The target, a periplasmic protein, posed a problem of mixed chemistry. Its site, built from helices and loops, set greasy side chains among acidic and basic ones, so a binder had to cover nonpolar surface without stranding a charge. All structures and binding effects described here came from computation, and none from experiment.

Target sequence: MHGRLYLIALLLAGPALASEPSRYSYDEAPTDGYMYAVRYKQAKLACESLPDDLEADYAKAMRLTKEANPEFERTFVKGLAADLRWRKPATPEDQHLECDQSQHALRVTVSLARQWFPGAW

Starting binder: MRRRIRRIANRLKRILRRLIRFVRRLKRRIFRIFERRAKRGGGKDGSRGQRIFFRIMSILDYLQLLLKSIYDVVSDIYNRLAD

Co-folded model of the target and the binder:
Amino acid sequence: MHGRLYLIALLLAGPALASEPSRYSYDEAPTDGYMYAVRYKQAKLACESLPDDLEADYAKAMRLTKEANPEFERTFVKGLAADLRWRKPATPEDQHLECDQSQHALRVTVSLARQWFPGAW
Amino acid sequence: MRRRIRRIANRLKRILRRLIRFVRRLKRRIFRIFERRAKRGGGKDGSRGQRIFFRIMSILDYLQLLLKSIYDVVSDIYNRLAD
């Protein structure tokens, strides 16, 4: 019987949850570990180097997300092991574009973590 | 006037919350489809599929960031009107 648990959860989910912009959610959990690993691998392949501040911010975002996500490590290991089958683009222009897109993906990921864990930044 | 704007803001926040959850579920569904294909992919065509997948996921991440940013703006407007 889940009726009593539902009513208790409604009472506990009071003003704090309603007023918060958004908390990091378990709905993120199955994908985040894998995507953190794969995005970093892709960026390292596509770019000659990454800005030091971006690497530091991404590492911090990853630590915070791992601490909040019980499934992070399981999927992260899969992401590290994934064969990306990356091939160098045919032209320097395409490689530059891929590097820019890869860095942007890291920056968006950091921005999401800043929104989910505002007190840690 | 303030009560009516706060009610509209609360409805908008609810809609945005639902959209954010929908995007999260869509990311999860696309991720599982890609994971299955990555196990069976090979050769030259596998790298194109990987690039398309990463681009789609990056677009969805950006959409998620945008929706949450709008949610935060709406919440800030609500809080200022509550003063």

The 83-residue binder met the site with two helices joined by a loop. The first faced the target's Asp27, Glu28, Thr31 and Tyr34. The second ran past the target's Arg85, Met35 and Arg39 toward Leu112 and Gln115. Each step altered the working design, meaning the best one so far, and was compared with it.

## Step 1: R17E, Q64H

R17E with Q64H left the binder's predicted hold on the target looser. The binder's Arg17, in the first helix, had no steady partner. Its Gln64, in the second, had hydrogen-bonded to the target's Glu28 and lain against Leu112. A stiffer histidine may have missed that geometry, but the variant could not be placed reliably, leaving the cause open.

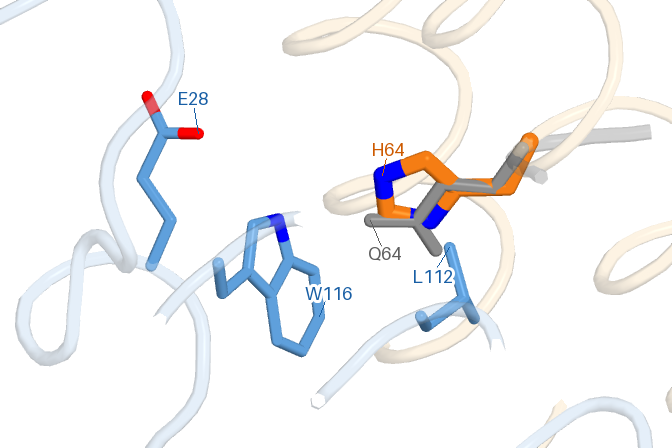
Q64H near the target's Glu28, Leu112 and Trp116, with the old side chain gray, the new one orange and target residues blue. The close-ups each come from a single predicted structure, whose polar contacts are dashed; the discussion ignores those that don't recur across predictions.

## Step 2: L65S, S69L, D72N

If tested, L65S, S69L and D72N together would be expected to fall far behind the working design. On the binder's second helix, Leu65 had covered the target's Val108, Ser111, Leu112 and Gln115, while Ser69 hydrogen-bonded to Gln115 and Asp72 grazed it. No dependable pose emerged. Putting a hydroxyl on greasy surface while removing one from a polar partner plausibly mismatched both.

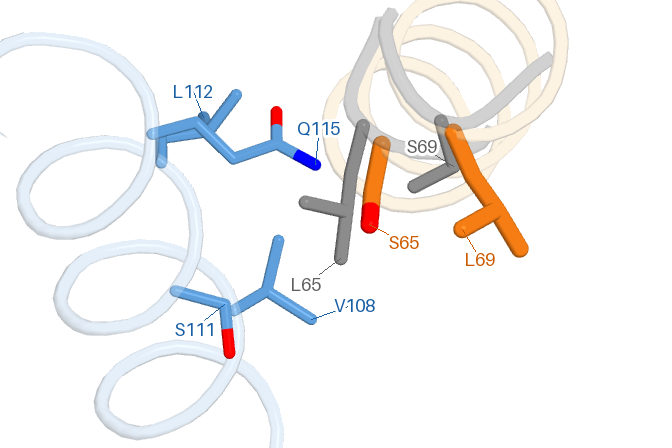
L65S and S69L, laid onto the earlier design's pose, beside the target's Val108, Ser111, Leu112 and Gln115.

## Step 3: M57K, Y62W

Introducing M57K and Y62W sharply decreased predicted affinity. In the binder's second helix, Met57 had rested on the target's Met35, and Tyr62 had only brushed His104 and Val108. Lysine brought charge to a nonpolar contact and tryptophan added bulk. Either could have hurt, and the new binding mode was uncertain.

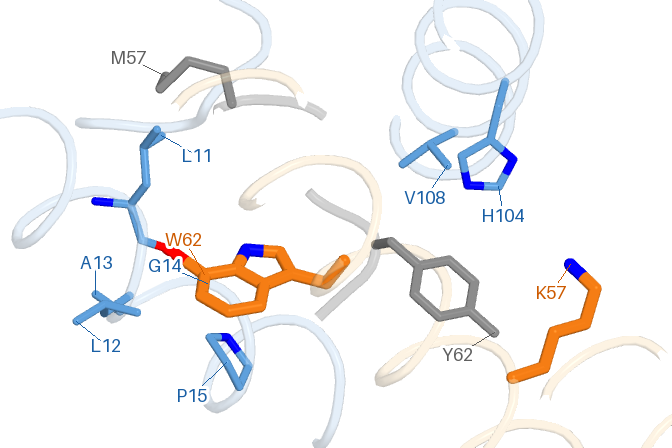
Y62W and M57K, shown with target residues including His104 and Val108.

## Step 4: R28T, A38Y, G42W

R28T, A38Y and G42W pushed computed binding downward. Arg28, on the binder's first helix, had formed a salt bridge with the target's Asp27 and leaned on Pro30, whereas the binder's Ala38 and loop residue Gly42 lacked steady contacts. Short, neutral threonine could not make that bridge, a possible explanation that the unresolved pose could not confirm.

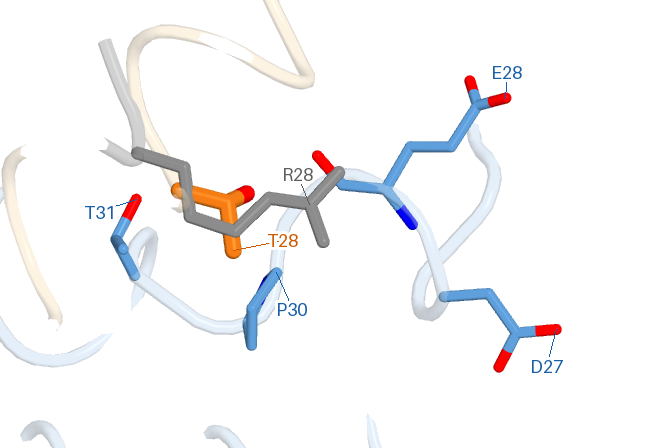
R28T beside the target's Asp27, Glu28, Pro30 and Thr31.

## Step 5: L65V

With L65V, the binder was predicted to bind more readily. Valine kept leucine's packing against the target's Ser111, Leu112 and Gln115, and added a backbone hydrogen bond to Gln115. It gave up the target's Val108, which the binder's Tyr62 now covered. The shorter, still nonpolar side chain probably let the second helix settle more closely. L65V entered the working design.

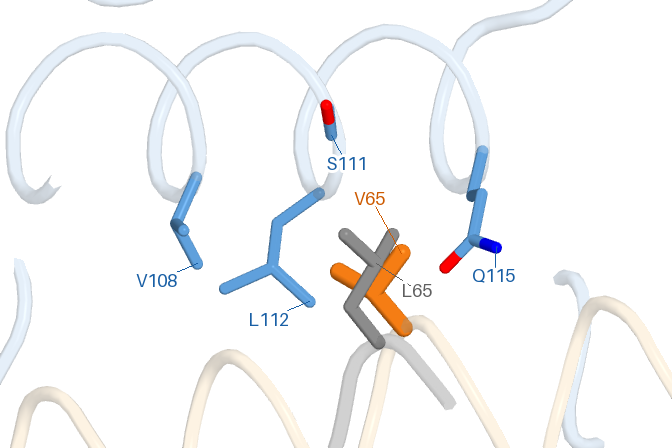
L65V against the target's Val108, Ser111, Leu112 and Gln115.

## Step 6: R21I, K27S, F31I

R21I, K27S and F31I seemed to diminish modelled affinity greatly. Along the binder's first helix, Arg21 had skimmed the target's Ser19, Lys27 had paired with Glu28, and Phe31 had lain on Thr31 and Tyr34. No trustworthy placement was found. Removing positive charge near an acid and removing a flat ring from a tyrosine were both credible costs.

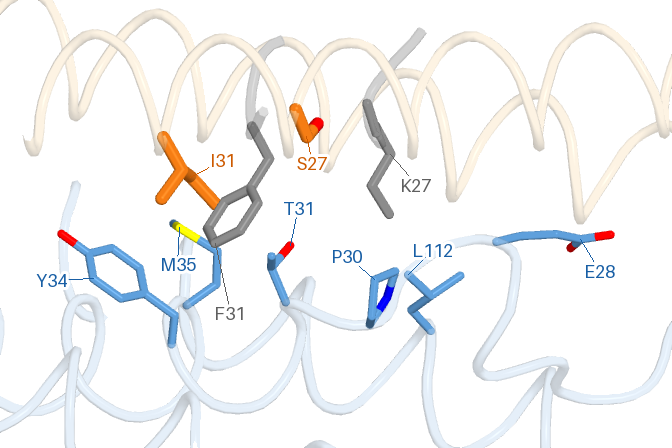
F31I and K27S near the target's Glu28, Thr31 and Tyr34.

## Step 7: F34Q, M57Q, Q64Y

F34Q, M57Q and Q64Y left the predicted grip much looser. The binder's Phe34, Met57 and Gln64 had sat against the target's Tyr34, Met35 and Leu112, respectively. The glutamines made nonpolar positions polar, while tyrosine may have crowded position 64. Without a credible pose, the blame could not be divided.

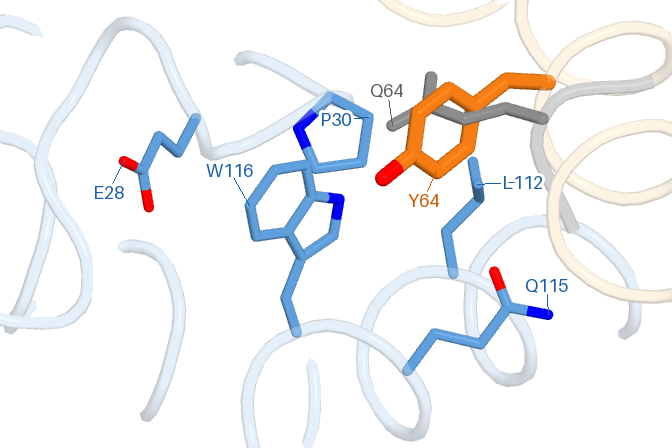
Q64Y near the target's Glu28, Leu112, Gln115 and Trp116.

## Step 8: R24H, R28E, Y62T

In a test, R24H, R28E and Y62T should trail the working design badly, by prediction. The binder's Arg24 had bridged to the target's Glu28 and hydrogen-bonded to the Arg23 backbone, its Arg28 had paired with Asp27, and its Tyr62 had covered Val108. The pose became indeterminate. Replacing arginines with a mostly neutral histidine and an acid likely spoiled the match to this acidic patch.

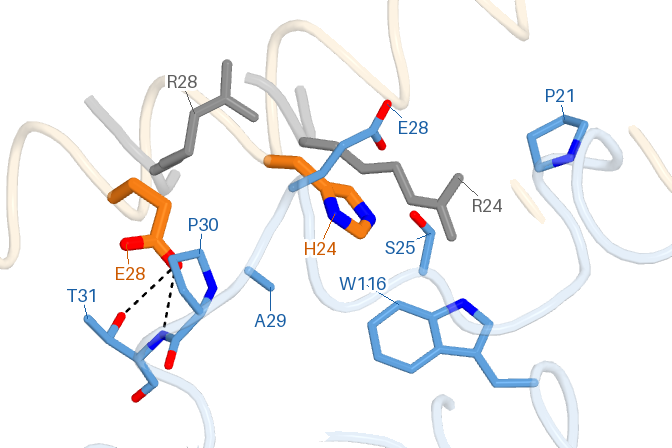
R24H and R28E near the target's Pro21, Ser25, Glu28 and Pro30.

## Step 9: I20L, F31L

Introducing I20L and F31L lowered computed affinity steeply. On the binder's first helix, Ile20 had touched the target's Pro21, and Phe31 had spanned Thr31 and Tyr34. The variant had no reliable placement. Both changes preserved nonpolar character, which suggested that shape mattered at one or both positions.

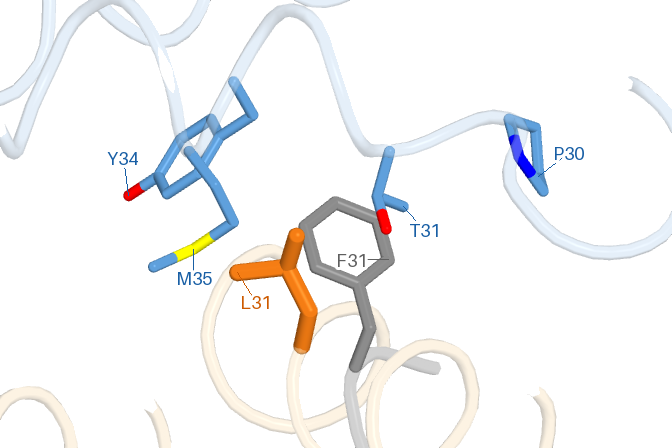
F31L beside the target's Pro30, Thr31, Tyr34 and Met35.

## Step 10: F34M, E35F, F54Y

F34M, E35F and F54Y moved predicted binding essentially nowhere. The binder's Met34 lost phenylalanine's contact with the target's Tyr34, but its new Phe35 reached Tyr34 and Lys78, where glutamate had held nothing steadily. One ring may have stood in for the other. The binder's Tyr54 kept the target's Val38 but lost Leu84, and its Arg55 lost a hydrogen bond to Gln101. The changes were not kept.

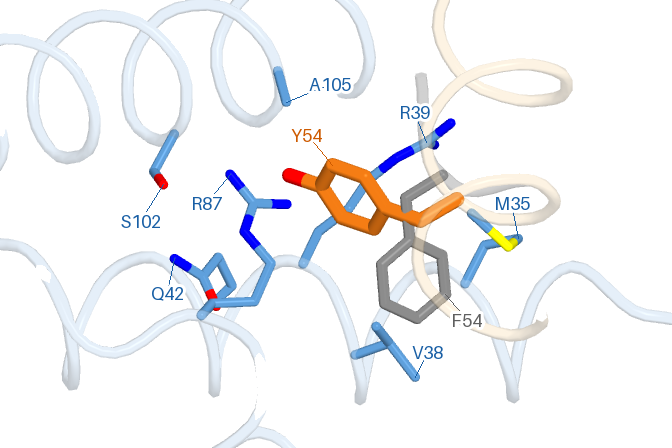
F54Y near the target's Met35, Val38, Arg39 and Gln42.

## Step 11: S47P, Y62E, K68I

Carrying S47P, Y62E and K68I, the binder was computed to engage the target more readily. In its second helix, Pro47 lay against the target's Arg85 as serine had. Glu62 kept Val108 and gained a hydrogen bond to His104, while Ile68 kept Ser22 and Gln115 but left Pro21.

The new hydrogen bond, or the uncharged packing at 68, may have outweighed losses elsewhere: the binder's Arg55 released the target's Gln101, and its Val65 stopped packing against Gln115. All three changes were carried forward.

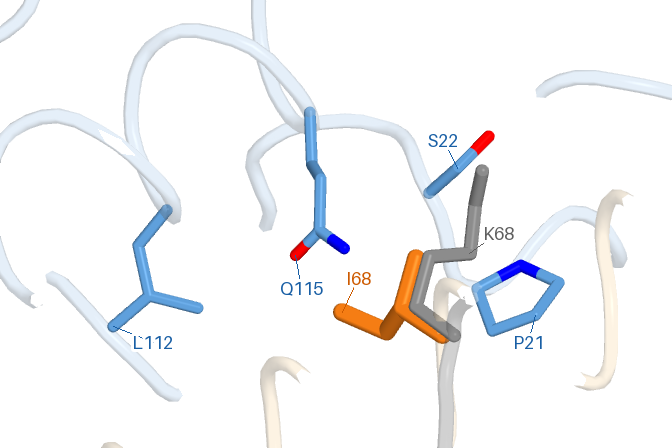
K68I beside the target's Pro21, Ser22, Leu112 and Gln115.

## Step 12: S58W, V65D

S58W and V65D appeared to weaken predicted affinity severely. The binder's Ser58 had only grazed the target's Arg39, while its Val65 sat on Ser111 and Leu112, with a backbone hydrogen bond to Gln115. No pose was convincing. Burying a carboxylate against leucine would be costly, and tryptophan may also have been too large.

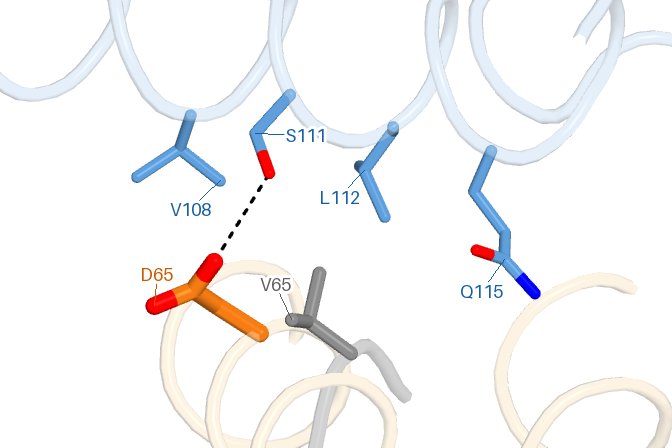
V65D by the target's Val108, Ser111, Leu112 and Gln115.

## Step 13: F31S, R55F

F31S and R55F left the modelled hold far looser. The binder's Ser31 merely brushed the target's Asp32, Tyr34 and Met35, where phenylalanine had packed against Thr31 and Tyr34. Neither residue at binder position 55 had a steady partner.

The pose shifted. Despite some new contacts, the binder's Arg24 lost its salt bridge to the target's Glu28, Arg28 left Pro30, and Val65 left Ser111. The ring at 31 had probably helped seat the whole binder.

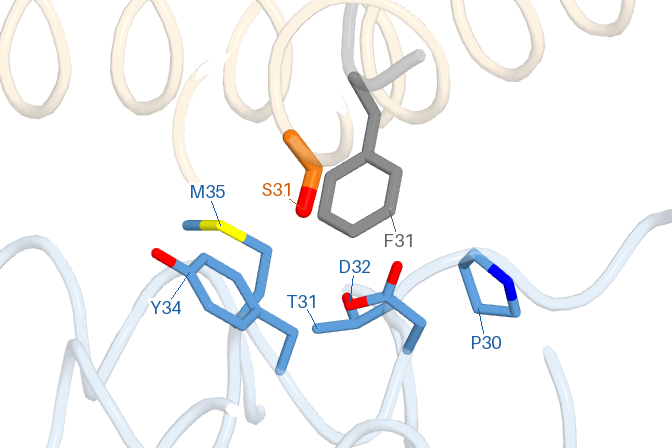
F31S near the target's Thr31, Asp32, Tyr34 and Met35.

## Step 14: I20L, Q50R

If tested, I20L with Q50R would be expected to finish behind the working design. The binder's Leu20 lost isoleucine's faint contact with the target's Pro21, while its Arg50 kept glutamine's hydrogen bond to the Asp83 backbone. The binder's Arg24 also lost its salt bridge to the target's Glu28. That may have been the cost, though the contacts did not show which change caused it.

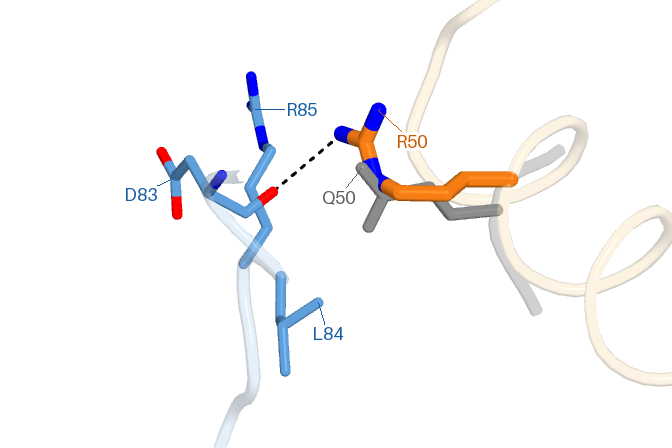
Q50R beside the target's Asp83, Leu84 and Arg85.

## Step 15: P47M, E62K, I68L

Introducing P47M, E62K and I68L decreased predicted affinity. The binder's Met47 still met the target's Arg85, and its Leu68 kept Gln115 while trading Ser22 for Trp116. Its Lys62 stayed on Val108 but lost the hydrogen bond to His104. This fitted a preference for an acceptor at 62, without isolating it.

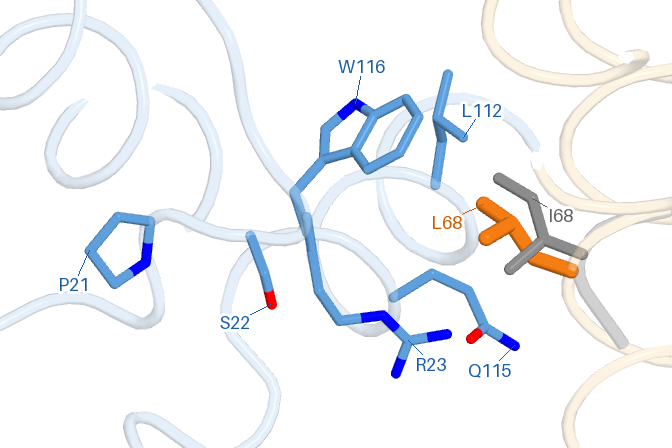
I68L near the target's Ser22, Gln115 and Trp116.

## Step 16: F31L, F53Y

F31L and F53Y drove computed binding far downward. The binder's Leu31 retained the target's Tyr34 but lost Thr31, and its Arg28 came off Pro30. On the second helix, Tyr53 kept the target's Met35 and added Tyr34. Leucine probably covered too little of phenylalanine's footprint, although the added hydroxyl at 53 could have contributed.

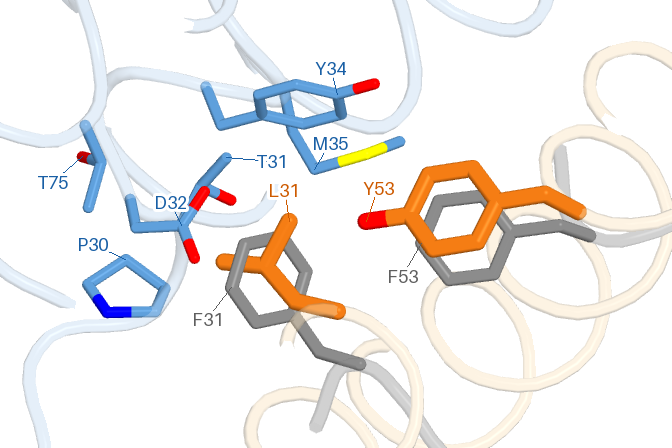
F31L and F53Y near the target's Pro30, Thr31, Tyr34 and Met35.

## Step 17: G43K, V65S, Y71H

With G43K, V65S and Y71H, the binder was predicted to bind less readily. Its Ser65 kept the target's Leu112 and the backbone bond to Gln115, and gained hydrogen bonds to Ser111 and Gln115. Its His71 lost tyrosine's contact with Pro21, and loop residue Lys43 lost glycine's slight touch on Arg85. Hydrogen bonds, which must compete with water, apparently did not repay the lost nonpolar surface.

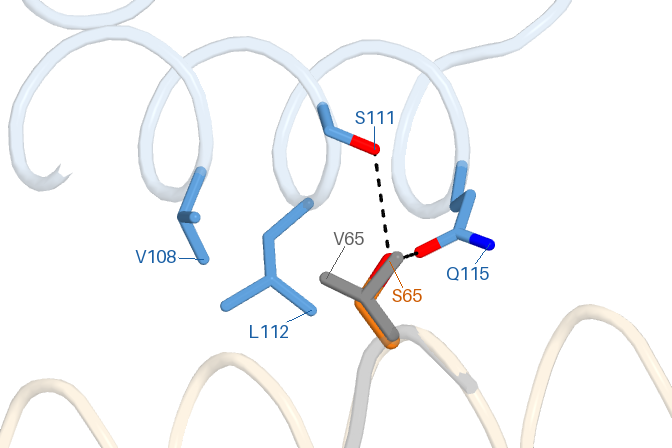
V65S against the target's Val108, Ser111, Leu112 and Gln115.

## Step 18: K44E, S58D

K44E and S58D seemed to enhance predicted affinity. Binder loop position 44 had no steady contact before or after. On the second helix, Asp58 turned serine's glancing touch into a salt bridge with the target's Arg39. The binder's Phe31 also gained the target's Thr75, and its Glu35 paired with Arg74. The Arg39 bridge was the most direct explanation, though K44E may have helped. Both changes were kept.

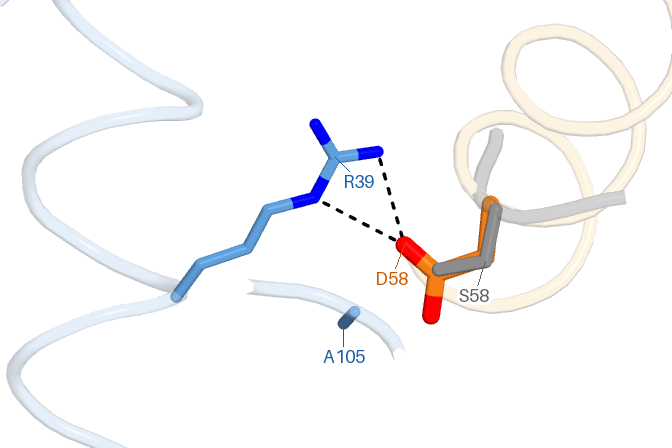
S58D beside the target's Arg39 and Ala105.

## The resulting design

The best design combined K44E, S47P, S58D, Y62E, L65V and K68I. It was predicted to bind far better than the starting binder, through a confidently modelled interface.

Final binder: MRRRIRRIANRLKRILRRLIRFVRRLKRRIFRIFERRAKRGGGEDGPRGQRIFFRIMDILDELQVLLISIYDVVSDIYNRLAD

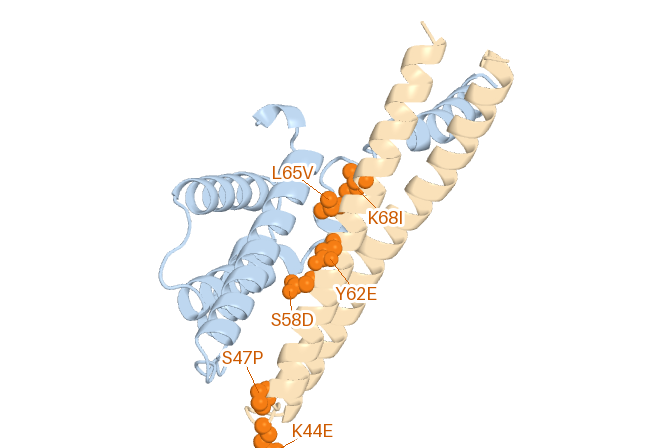
The final complex, with the target pale blue, the binder pale orange and side chains differing from the start as orange spheres.

## What the predictions favored

The predictions favored a nonpolar core. The binder's Phe31 lay on the target's Thr31, Tyr34 and Thr75, and every variant replacing it fared far worse, though always with other changes. The binder's Phe53 and Met57 covered the target's Met35, and its Phe54 covered Val38 and Leu84. Binder position 65 suited a compact nonpolar residue beside the target's Leu112, with valine over leucine the only preference shown in isolation. The binder's Ile68 and Tyr71 extended the packing to the target's Trp116 and Pro21.

Around that core, the predictions favored matched polar groups: binder arginines at 24 and 28 toward the target's Glu28 and Asp27, acids at 58 and 61 toward Arg39, glutamate at 62 toward His104, and hydrogen-bonding residues at 50 and 69 toward the Asp83 backbone and Gln115.

Judging from combined changes, the predictions argued against smaller side chains at binder position 31, polar or charged ones at 57 and 65, rings at 64, and removing the arginines that faced the target's acidic patch.